# Side-chain changes in a minibinder against an HxlR-type helix-turn-helix protein

A protein surface rich in charged and polar groups is hard to bind, because a partner must make up for the water it displaces from them. The site considered here, on a bacterial HTH hxlR-type domain-containing protein, poses this problem: basic, acidic and amide side chains lie among a few aromatic and aliphatic ones. All structures and binding effects described here are computed, and none comes from an experiment.

Target sequence: MRTKEELPACPVATTVSLIGSKWKLLILRNLRIRSWRFNELKQDLDGISQKVLTDSLRSLEKDGIITRTVYPEIPPRVEYALSPIGKSMEPIILAMETWGKKYQALLSEEK

Starting sequence of the 90-residue minibinder: SREELRKRIQKLEAKINEMLQSGKPSIKDARELIEDLIEYSDDPDAQKVIKSLYNEAKEFWEDSDPDDPEAFLDLVEVIYDALKKLKEVL

In silico complex, binder last:
């Protein structure tokens, strides 16, 4: 988890520094709905490489945005989910969705 | 043969379980067993599953520290998903 001194002074820049990548935002979109396994995320996020997914998940976990839970089954089940801090970011993801829908509608040539 | 393939699948599963129980992850050891499966991928029902497993697992040993325990658990998920499919077609 980062210290206050490691964060940008600007609040918007702070948010961008935590989740401001395509893949991190799409991971958060999926985790808002439910917990996911690594392979489920890999298959759903079309085009993501194993390295980028791993690096993104580790970054989000290190910053306290997601949790990684290992269930002691055989084989072990590893699940990723939003932490309480990650859940508090839901309004951001929903605002992005709402604005994106408006933009798509603008371009659809509906009359 | 299909029986030889089943034996190699069992060997992979047993080795993965051994590494999980011992707490000594080895992507290298998993790689060797997956590469052995490729040599016995002549079975038309299993061939696609084995090739898919190899391609997905290959990303792990090309991009990960061979002894990284977190990457190993993610690879285990990929392996067991493939093992389920192989048990269904064999």
């Amino acid at each position: 988890m980062r210290t206050k001194e490691e964060l940008p002074a600007c609040p918007v820049a702070t948010t961008v520094s935590l989740i401001g990548s395509k893949w991190k935002l799409l991971i958060l979109r999926n985790l808002r709905i439910r917990s996911w396994r690594f392979n489920e995320l890999k298959q759903d996020l079309d085009g993501i490489s194993q390295k980028v997914l791993t690096d993104s998940l580790r970054s989000l976990e290190k910053d306290g945005i997601i949790t990684r839970t290992v269930y002691p089954e055989i084989p072990p089940r590893v699940e990723y989910a939003l932490s309480p801090i990650g859940k508090s970011m839901e309004p951001i993801i929903l605002a992005m969705e709402t604005w994106g829908k408006k933009y798509q509608a603008l371009l659809s040539e509906e009359k | 043969s299909r029986e030889e393939l089943r034996k190699r699948i069992q060997k992979l599963e047993a080795k993965i379980n051994e590494m999980l129980q011992s707490g000594k992850p080895s992507i290298k050891d998993a790689r060797e067993l997956i590469e052995d499966l490729i040599e016995y991928s002549d079975d038309p029902d299993a061939q696609k599953v084995i090739k898919s497993l190899y391609n997905e697992a290959k990303e792990f040993w090309e991009d990960s520290d061979p002894d990284d325990p977190e990457a190993f658990l993610d690879l285990v998920e990929v392996i067991y998903d493939a093992l389920k499919k192989l048990k269904e077609v064999l």

Each variant is made from, and compared with, the best design so far, called the current lead. The starting design is the first lead, and it has no reliably modelled position on the target.

## p.Asp81Trp

This change replaces a small acid in binder helix 4, which has no assignable target contacts, with a bulky aromatic residue. It is predicted to diminish binding. The variant cannot be placed reliably either, so no contact explains the loss, and Asp81 stays.

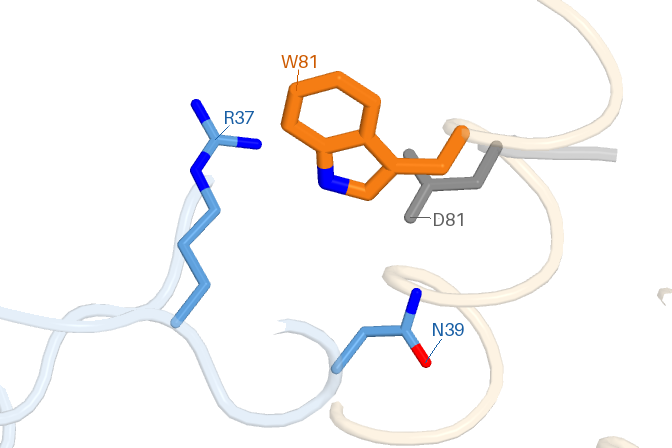
The p.Asp81Trp change with target Arg37 and Asn39, showing the old side chain in gray, the new one in orange and target residues in blue. Dashes in these pictures mark polar contacts in a single prediction; the text follows the consensus of the predictions, so the two can differ.

## p.Asp68Asn

Binder Asp68, a loop residue with no defined partner at this stage, becomes a neutral amide of similar shape. The predicted effect is negative. The binding geometry remains uncertain, leaving the role of the charge unresolved, and the change is dropped.

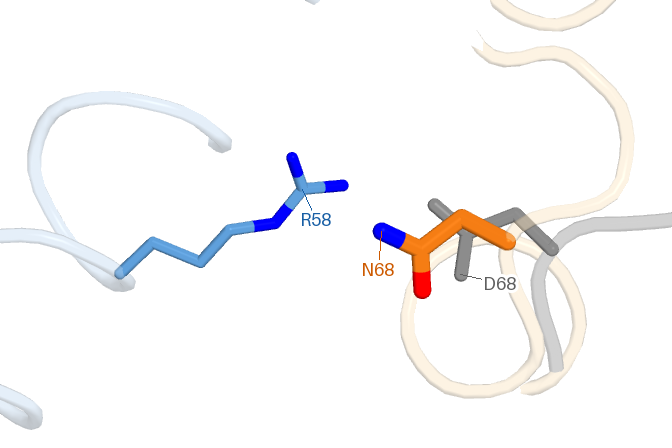
The p.Asp68Asn change with target Arg58.

## p.Leu73Ala

In binder helix 4, Leu73 is cut back to a methyl group; what it touches in the starting design is unknown. The variant is expected to be a weaker binder and is set aside. It yields no dependable complex, so the loss of useful nonpolar surface is only a possible explanation.

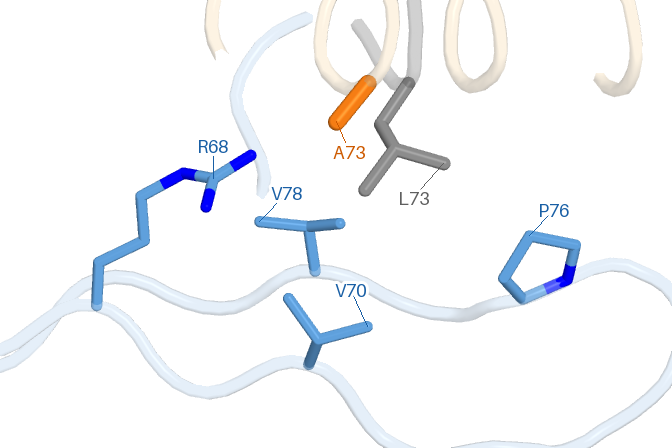
The p.Leu73Ala change with target Arg68, Val70, Pro76 and Val78.

## p.Glu59Met, p.Phe60Asn and p.Asp74Ala

This variant removes an acid and an aromatic ring from binder helix 3, and another acid from helix 4, none with established contacts. The combination is predicted to be damaging. Its placement is also unresolved and the changes cannot be judged separately. The starting design remains the current lead.

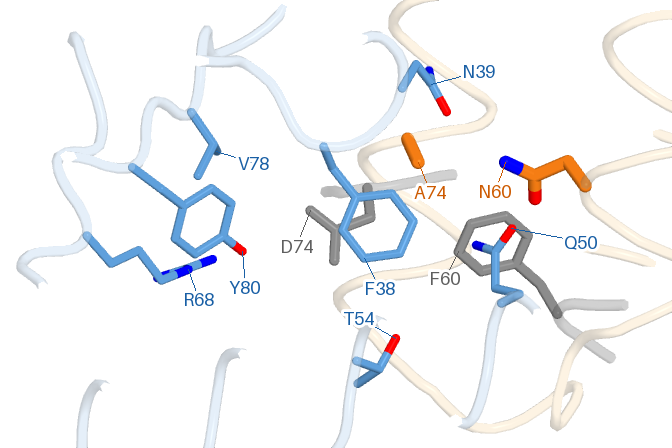
The p.Asp74Ala and p.Phe60Asn changes with target residues including Phe38, Gln50, Arg68 and Tyr80.

## p.Glu77Asp

Binder Glu77 in helix 4, also without an assignable partner, is shortened by one methylene group and keeps its charge. The change is predicted to boost binding greatly, and the variant becomes the current lead.

A well-defined complex now emerges. Binder Asp77 rests against target Arg37, forms a salt bridge with it, and hydrogen bonds to the backbone of target Asn39. A backbone group has little freedom to move toward a partner, so the shorter, less flexible acid probably holds its carboxylate at a distance that suits both interactions.

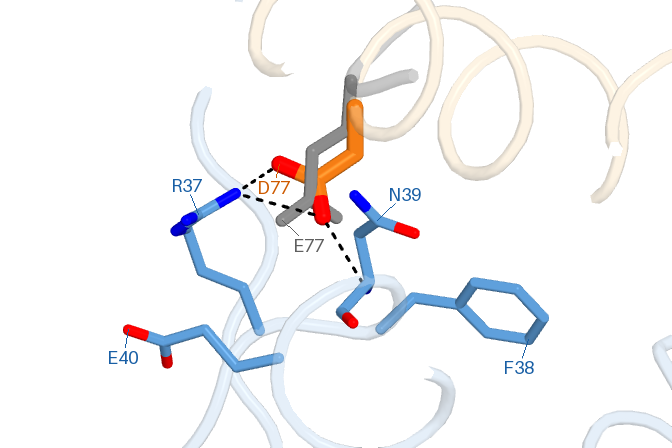
The p.Glu77Asp change with target Arg37, Phe38, Asn39 and Glu40.

## p.Phe60Asp

Binder Phe60 in helix 3 lies against target Phe38 and Gln50. Replacing it with aspartate is predicted to diminish binding, so the phenylalanine is kept.

Asp60 contacts target Ser49 and Gln50 and hydrogen bonds to the Gln50 backbone, but does not reach Phe38. Other contacts shift as well. Binder Glu56 trades its hydrogen bond to target Gln43 for a salt bridge with Lys42, while binder Glu59 loses its links to Lys42 and the Gln50 backbone. Binder Trp61 gains a hydrogen bond to target Gln50, and binder Asp74 a salt bridge with target Arg68. These new polar pairings apparently fail to repay the lost aromatic packing.

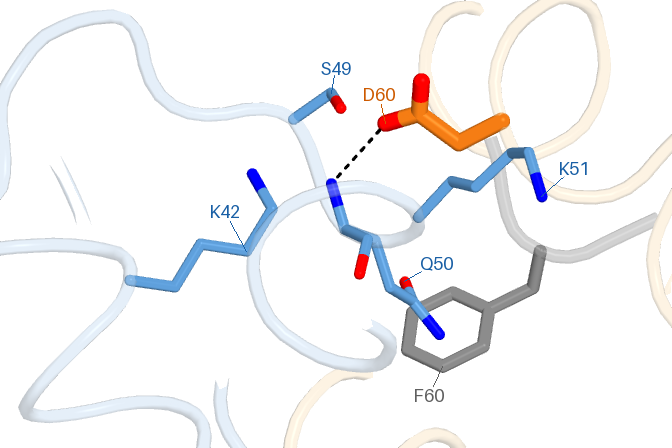
The p.Phe60Asp change with target Lys42, Ser49, Gln50 and Lys51, with the old binder laid onto the new pose.

## p.Asp63Asn

Binder Asp63, in helix 3, packs against target Lys51 and here becomes the corresponding amide. The change is predicted to be advantageous and is carried forward.

Asn63 touches the same lysine, so the contacts do not explain the gain. The aspartate makes no salt bridge there, and a neutral group may simply cost less to remove from water.

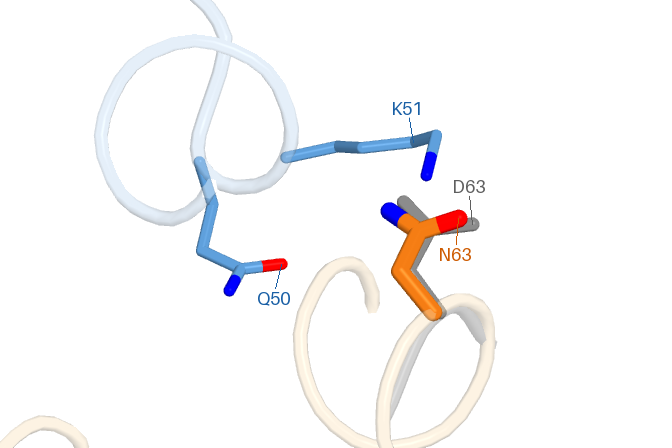
The p.Asp63Asn change with target Gln50 and Lys51.

## p.Phe60Thr

Threonine replaces binder Phe60, whose ring meets target Phe38 and Gln50. The predicted effect is strongly negative, and the current lead stands.

The variant no longer has a reliable position on the target. Like aspartate, threonine is probably too small to fill the space of the ring, and its branching is also less suited to a helix.

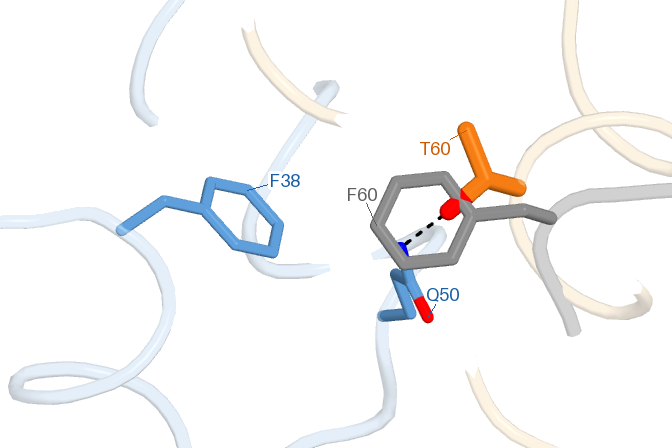
The p.Phe60Thr change with target Phe38 and Gln50.

## p.Glu56Asn

In helix 3, binder Glu56 hydrogen bonds to target Gln43. With the shorter, neutral asparagine in its place, the variant is expected to be a weaker binder and is not retained.

Asn56 hydrogen bonds to target Lys42 instead. Losing a negative charge near this lysine may account for the result, although length and charge change together here.

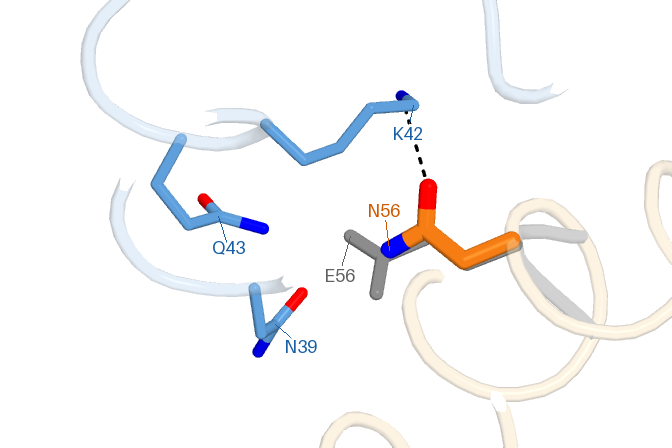
The p.Glu56Asn change with target Asn39, Lys42 and Gln43.

## p.Glu56His, p.Asp77Tyr and p.Val78Tyr

Ring-bearing side chains replace three binder residues: Glu56, which bonds to target Gln43; Asp77, which engages target Arg37 and Asn39; and Val78 in helix 4, which sits against target Phe38 and Asn39. The set is predicted to be severely damaging and is discarded.

No dependable complex is obtained. Loss of the Asp77 salt bridge and crowding by adjacent tyrosines are both plausible, but the variant isolates neither.

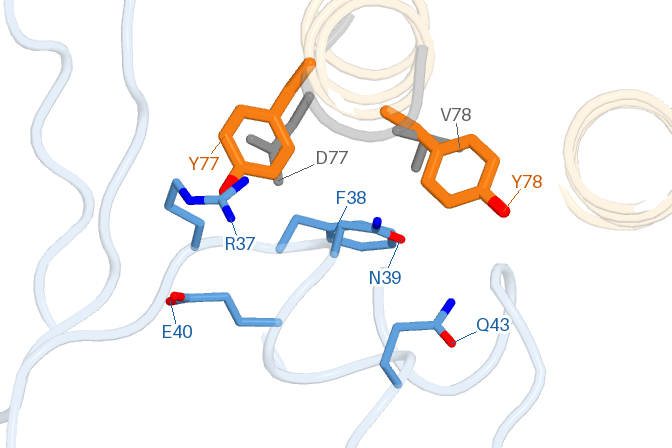
The p.Asp77Tyr and p.Val78Tyr changes with target Arg37, Phe38, Asn39, Glu40 and Gln43, with the variant laid onto the earlier design's pose.

## p.Glu56His, p.Asp68Lys and p.Tyr80Met

In the current lead, binder Glu56 bonds to target Gln43, binder Asp68 forms a salt bridge with target Arg58, and binder Tyr80 in helix 4 leans on target Pro75. Changing them to histidine, lysine and methionine, respectively, is predicted to diminish binding sharply. None of the changes is kept.

The modelled placement again becomes unreliable. A lysine facing Arg58 could be repelled, though either accompanying change may contribute.

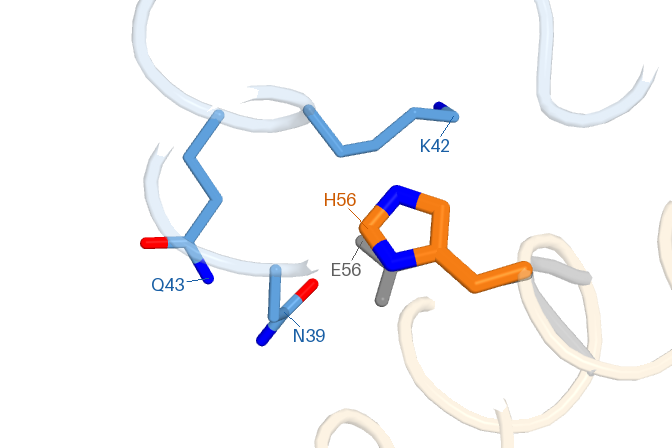
The p.Glu56His change with target Asn39, Lys42 and Gln43.

## p.Ser64Ala

Binder Ser64, in the loop after helix 3, only grazes target Gln50. Removing its hydroxyl has a negative predicted effect, and serine stays in the current lead.

Ala64 makes no persistent contact with the target. This suggests that a polar group is useful here, even at the margin of the interface.

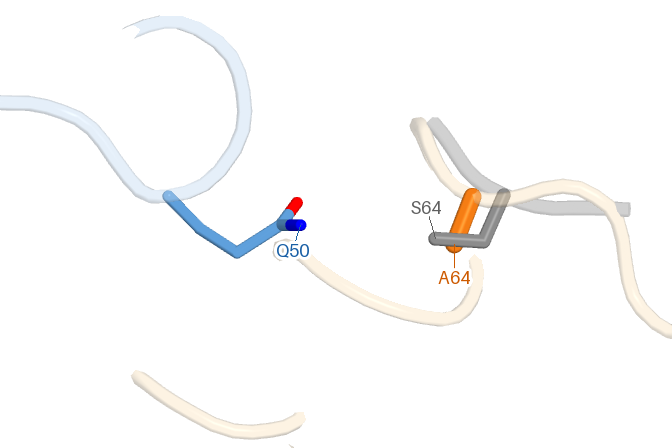
The p.Ser64Ala change with target Gln50.

## p.Glu56Gln

Glutamine preserves the length of binder Glu56, the partner of target Gln43, while removing its charge. The change is predicted to be damaging and is not adopted.

Gln56 still hydrogen bonds to Gln43. Since neither amide matches glutamate, the likeliest reading is that the charge itself helps, perhaps through attraction to nearby target Lys42.

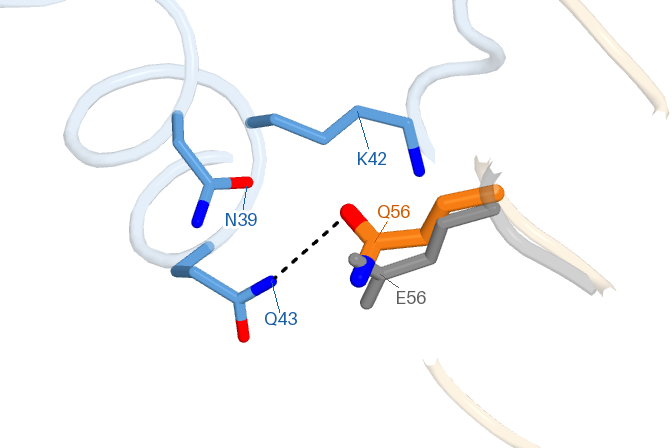
The p.Glu56Gln change with target Asn39, Lys42 and Gln43.

## p.Asp74Asn

Binder Asp74 in helix 4 lies against target Phe38 and hydrogen bonds to target Tyr80. The asparagine variant is expected to be a stronger binder and becomes the current lead.

Asn74 keeps the Phe38 contact but not the hydrogen bond. Nearby, binder Glu70 gains packing against target Arg58 and a salt bridge with target Arg68, while binder Leu73 loses contact with target Val70. A neutral amide may be easier to bury beside an aromatic ring, and the new Glu70 interactions may add to the benefit.

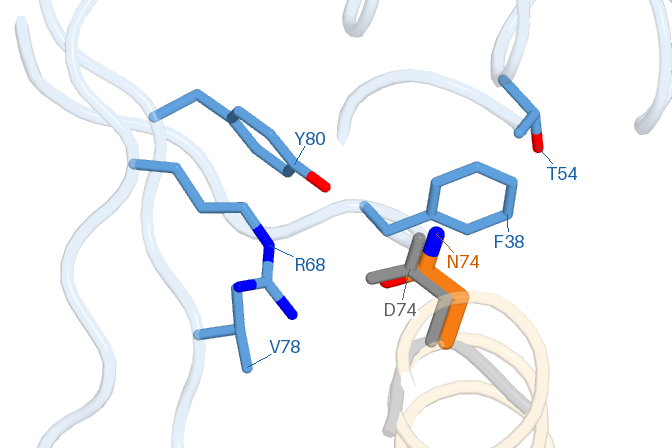
The p.Asp74Asn change with target Phe38, Thr54, Arg68, Val78 and Tyr80.

## p.Asn63Asp, p.Ala71Tyr and p.Asp77Trp

Binder Asn63, beside target Lys51, reverts to aspartate. In helix 4, tyrosine replaces Ala71, which brushes target Arg58, and tryptophan replaces Asp77, the partner of target Arg37 and Asn39. The variant is expected to be a much weaker binder, leaving the current lead unchanged.

Its position on the target is unresolved. It undoes one favorable change, overwrites another and adds considerable bulk, so the loss may have several sources.

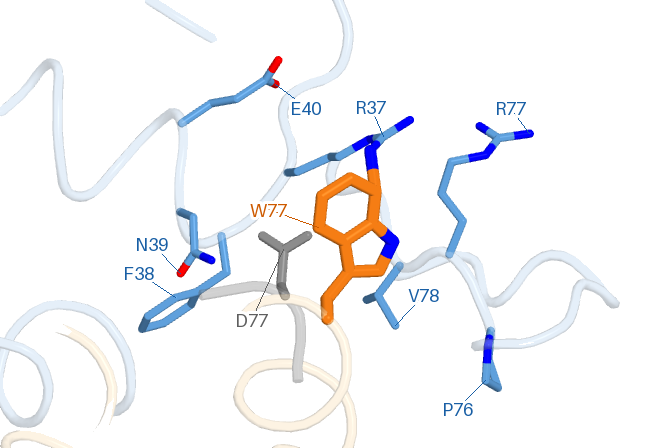
The p.Asp77Trp change with target residues including Arg37, Phe38, Asn39 and Pro76.

## p.Ser64Asn, p.Pro66Asp and p.Ala71Ile

In the binder loop, Ser64, in marginal contact with target Gln50, becomes asparagine, and Pro66, with no lasting target contact, becomes aspartate. Binder Ala71, lightly touching target Arg58, becomes isoleucine. Together the changes are predicted to boost binding, and all are kept.

Asn64 hydrogen bonds to Gln50 and Ile71 packs against target Thr54, while Asp66 has no stable partner on the target. The longer side chains at 64 and 71 plausibly close gaps at the interface, but no single change can be credited.

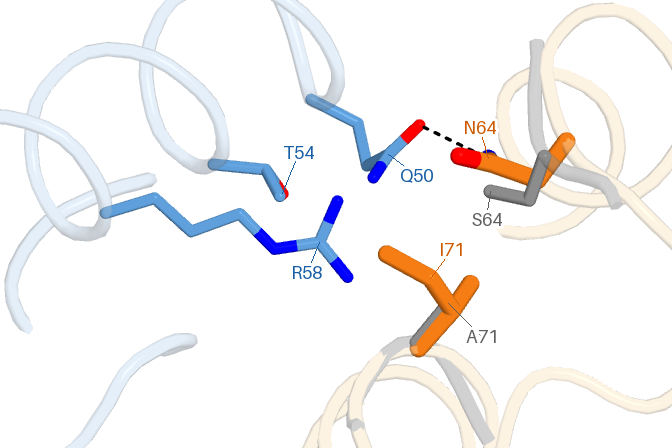
The p.Ala71Ile and p.Ser64Asn changes with target Gln50, Thr54 and Arg58.

## The resulting design

The best design overall carries p.Asp63Asn, p.Ser64Asn, p.Pro66Asp, p.Ala71Ile, p.Asp74Asn and p.Glu77Asp. It is predicted to bind far better than the starting design, and its interface is modelled with confidence.

Its sequence is: SREELRKRIQKLEAKINEMLQSGKPSIKDARELIEDLIEYSDDPDAQKVIKSLYNEAKEFWENNDDDDPEIFLNLVDVIYDALKKLKEVL

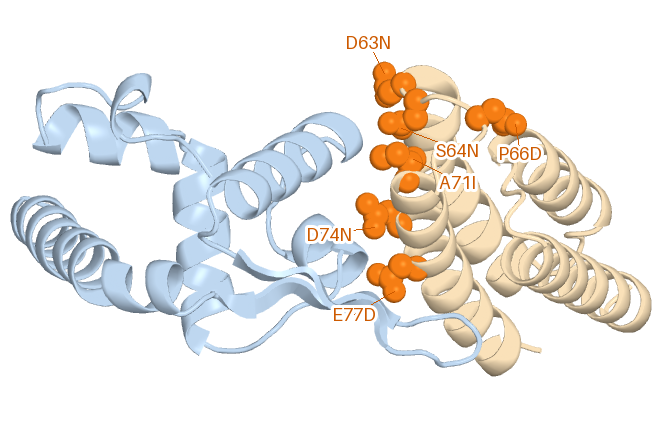
The whole final complex, with the target in pale blue, the binder in pale orange and side chains that differ from the start as orange spheres.

## What this target wants from a binder

The predictions favor acids placed to meet the target's basic residues. The clearest case is binder position 77, where aspartate, much preferred to glutamate, engages target Arg37 and the Asn39 backbone. Binder Asp81 meets the same residues. Binder Glu59 pairs with target Lys42, binder Asp68 with target Arg58, and binder Glu70 with target Arg58 and Arg68, despite the like charge of target Glu61 nearby. At binder position 56, glutamate is favored over either amide.

Negative charge is not favored everywhere. Asparagine is preferred to aspartate at binder positions 63 and 74, where the acid lacks a salt bridge in the lead it is removed from. Position 64 appears to suit a polar side chain that reaches target Gln50.

The modelled packing relies on a large aromatic residue at binder position 60, against target Phe38 and Gln50. Binder Leu20, Leu73, Val76 and Tyr80 cover the target's Pro75, Pro76 and Val78 patch, while binder Ile71 and Val78 meet target Thr54 and Asn39, though their individual contributions are less certain.

The predictions disfavor small polar residues at binder position 60, neutralizing position 56 and trimming position 64 to alanine. Bulky aromatics at 77 and 78 and a positive charge at 68 also look best avoided, although that evidence comes only from combined changes.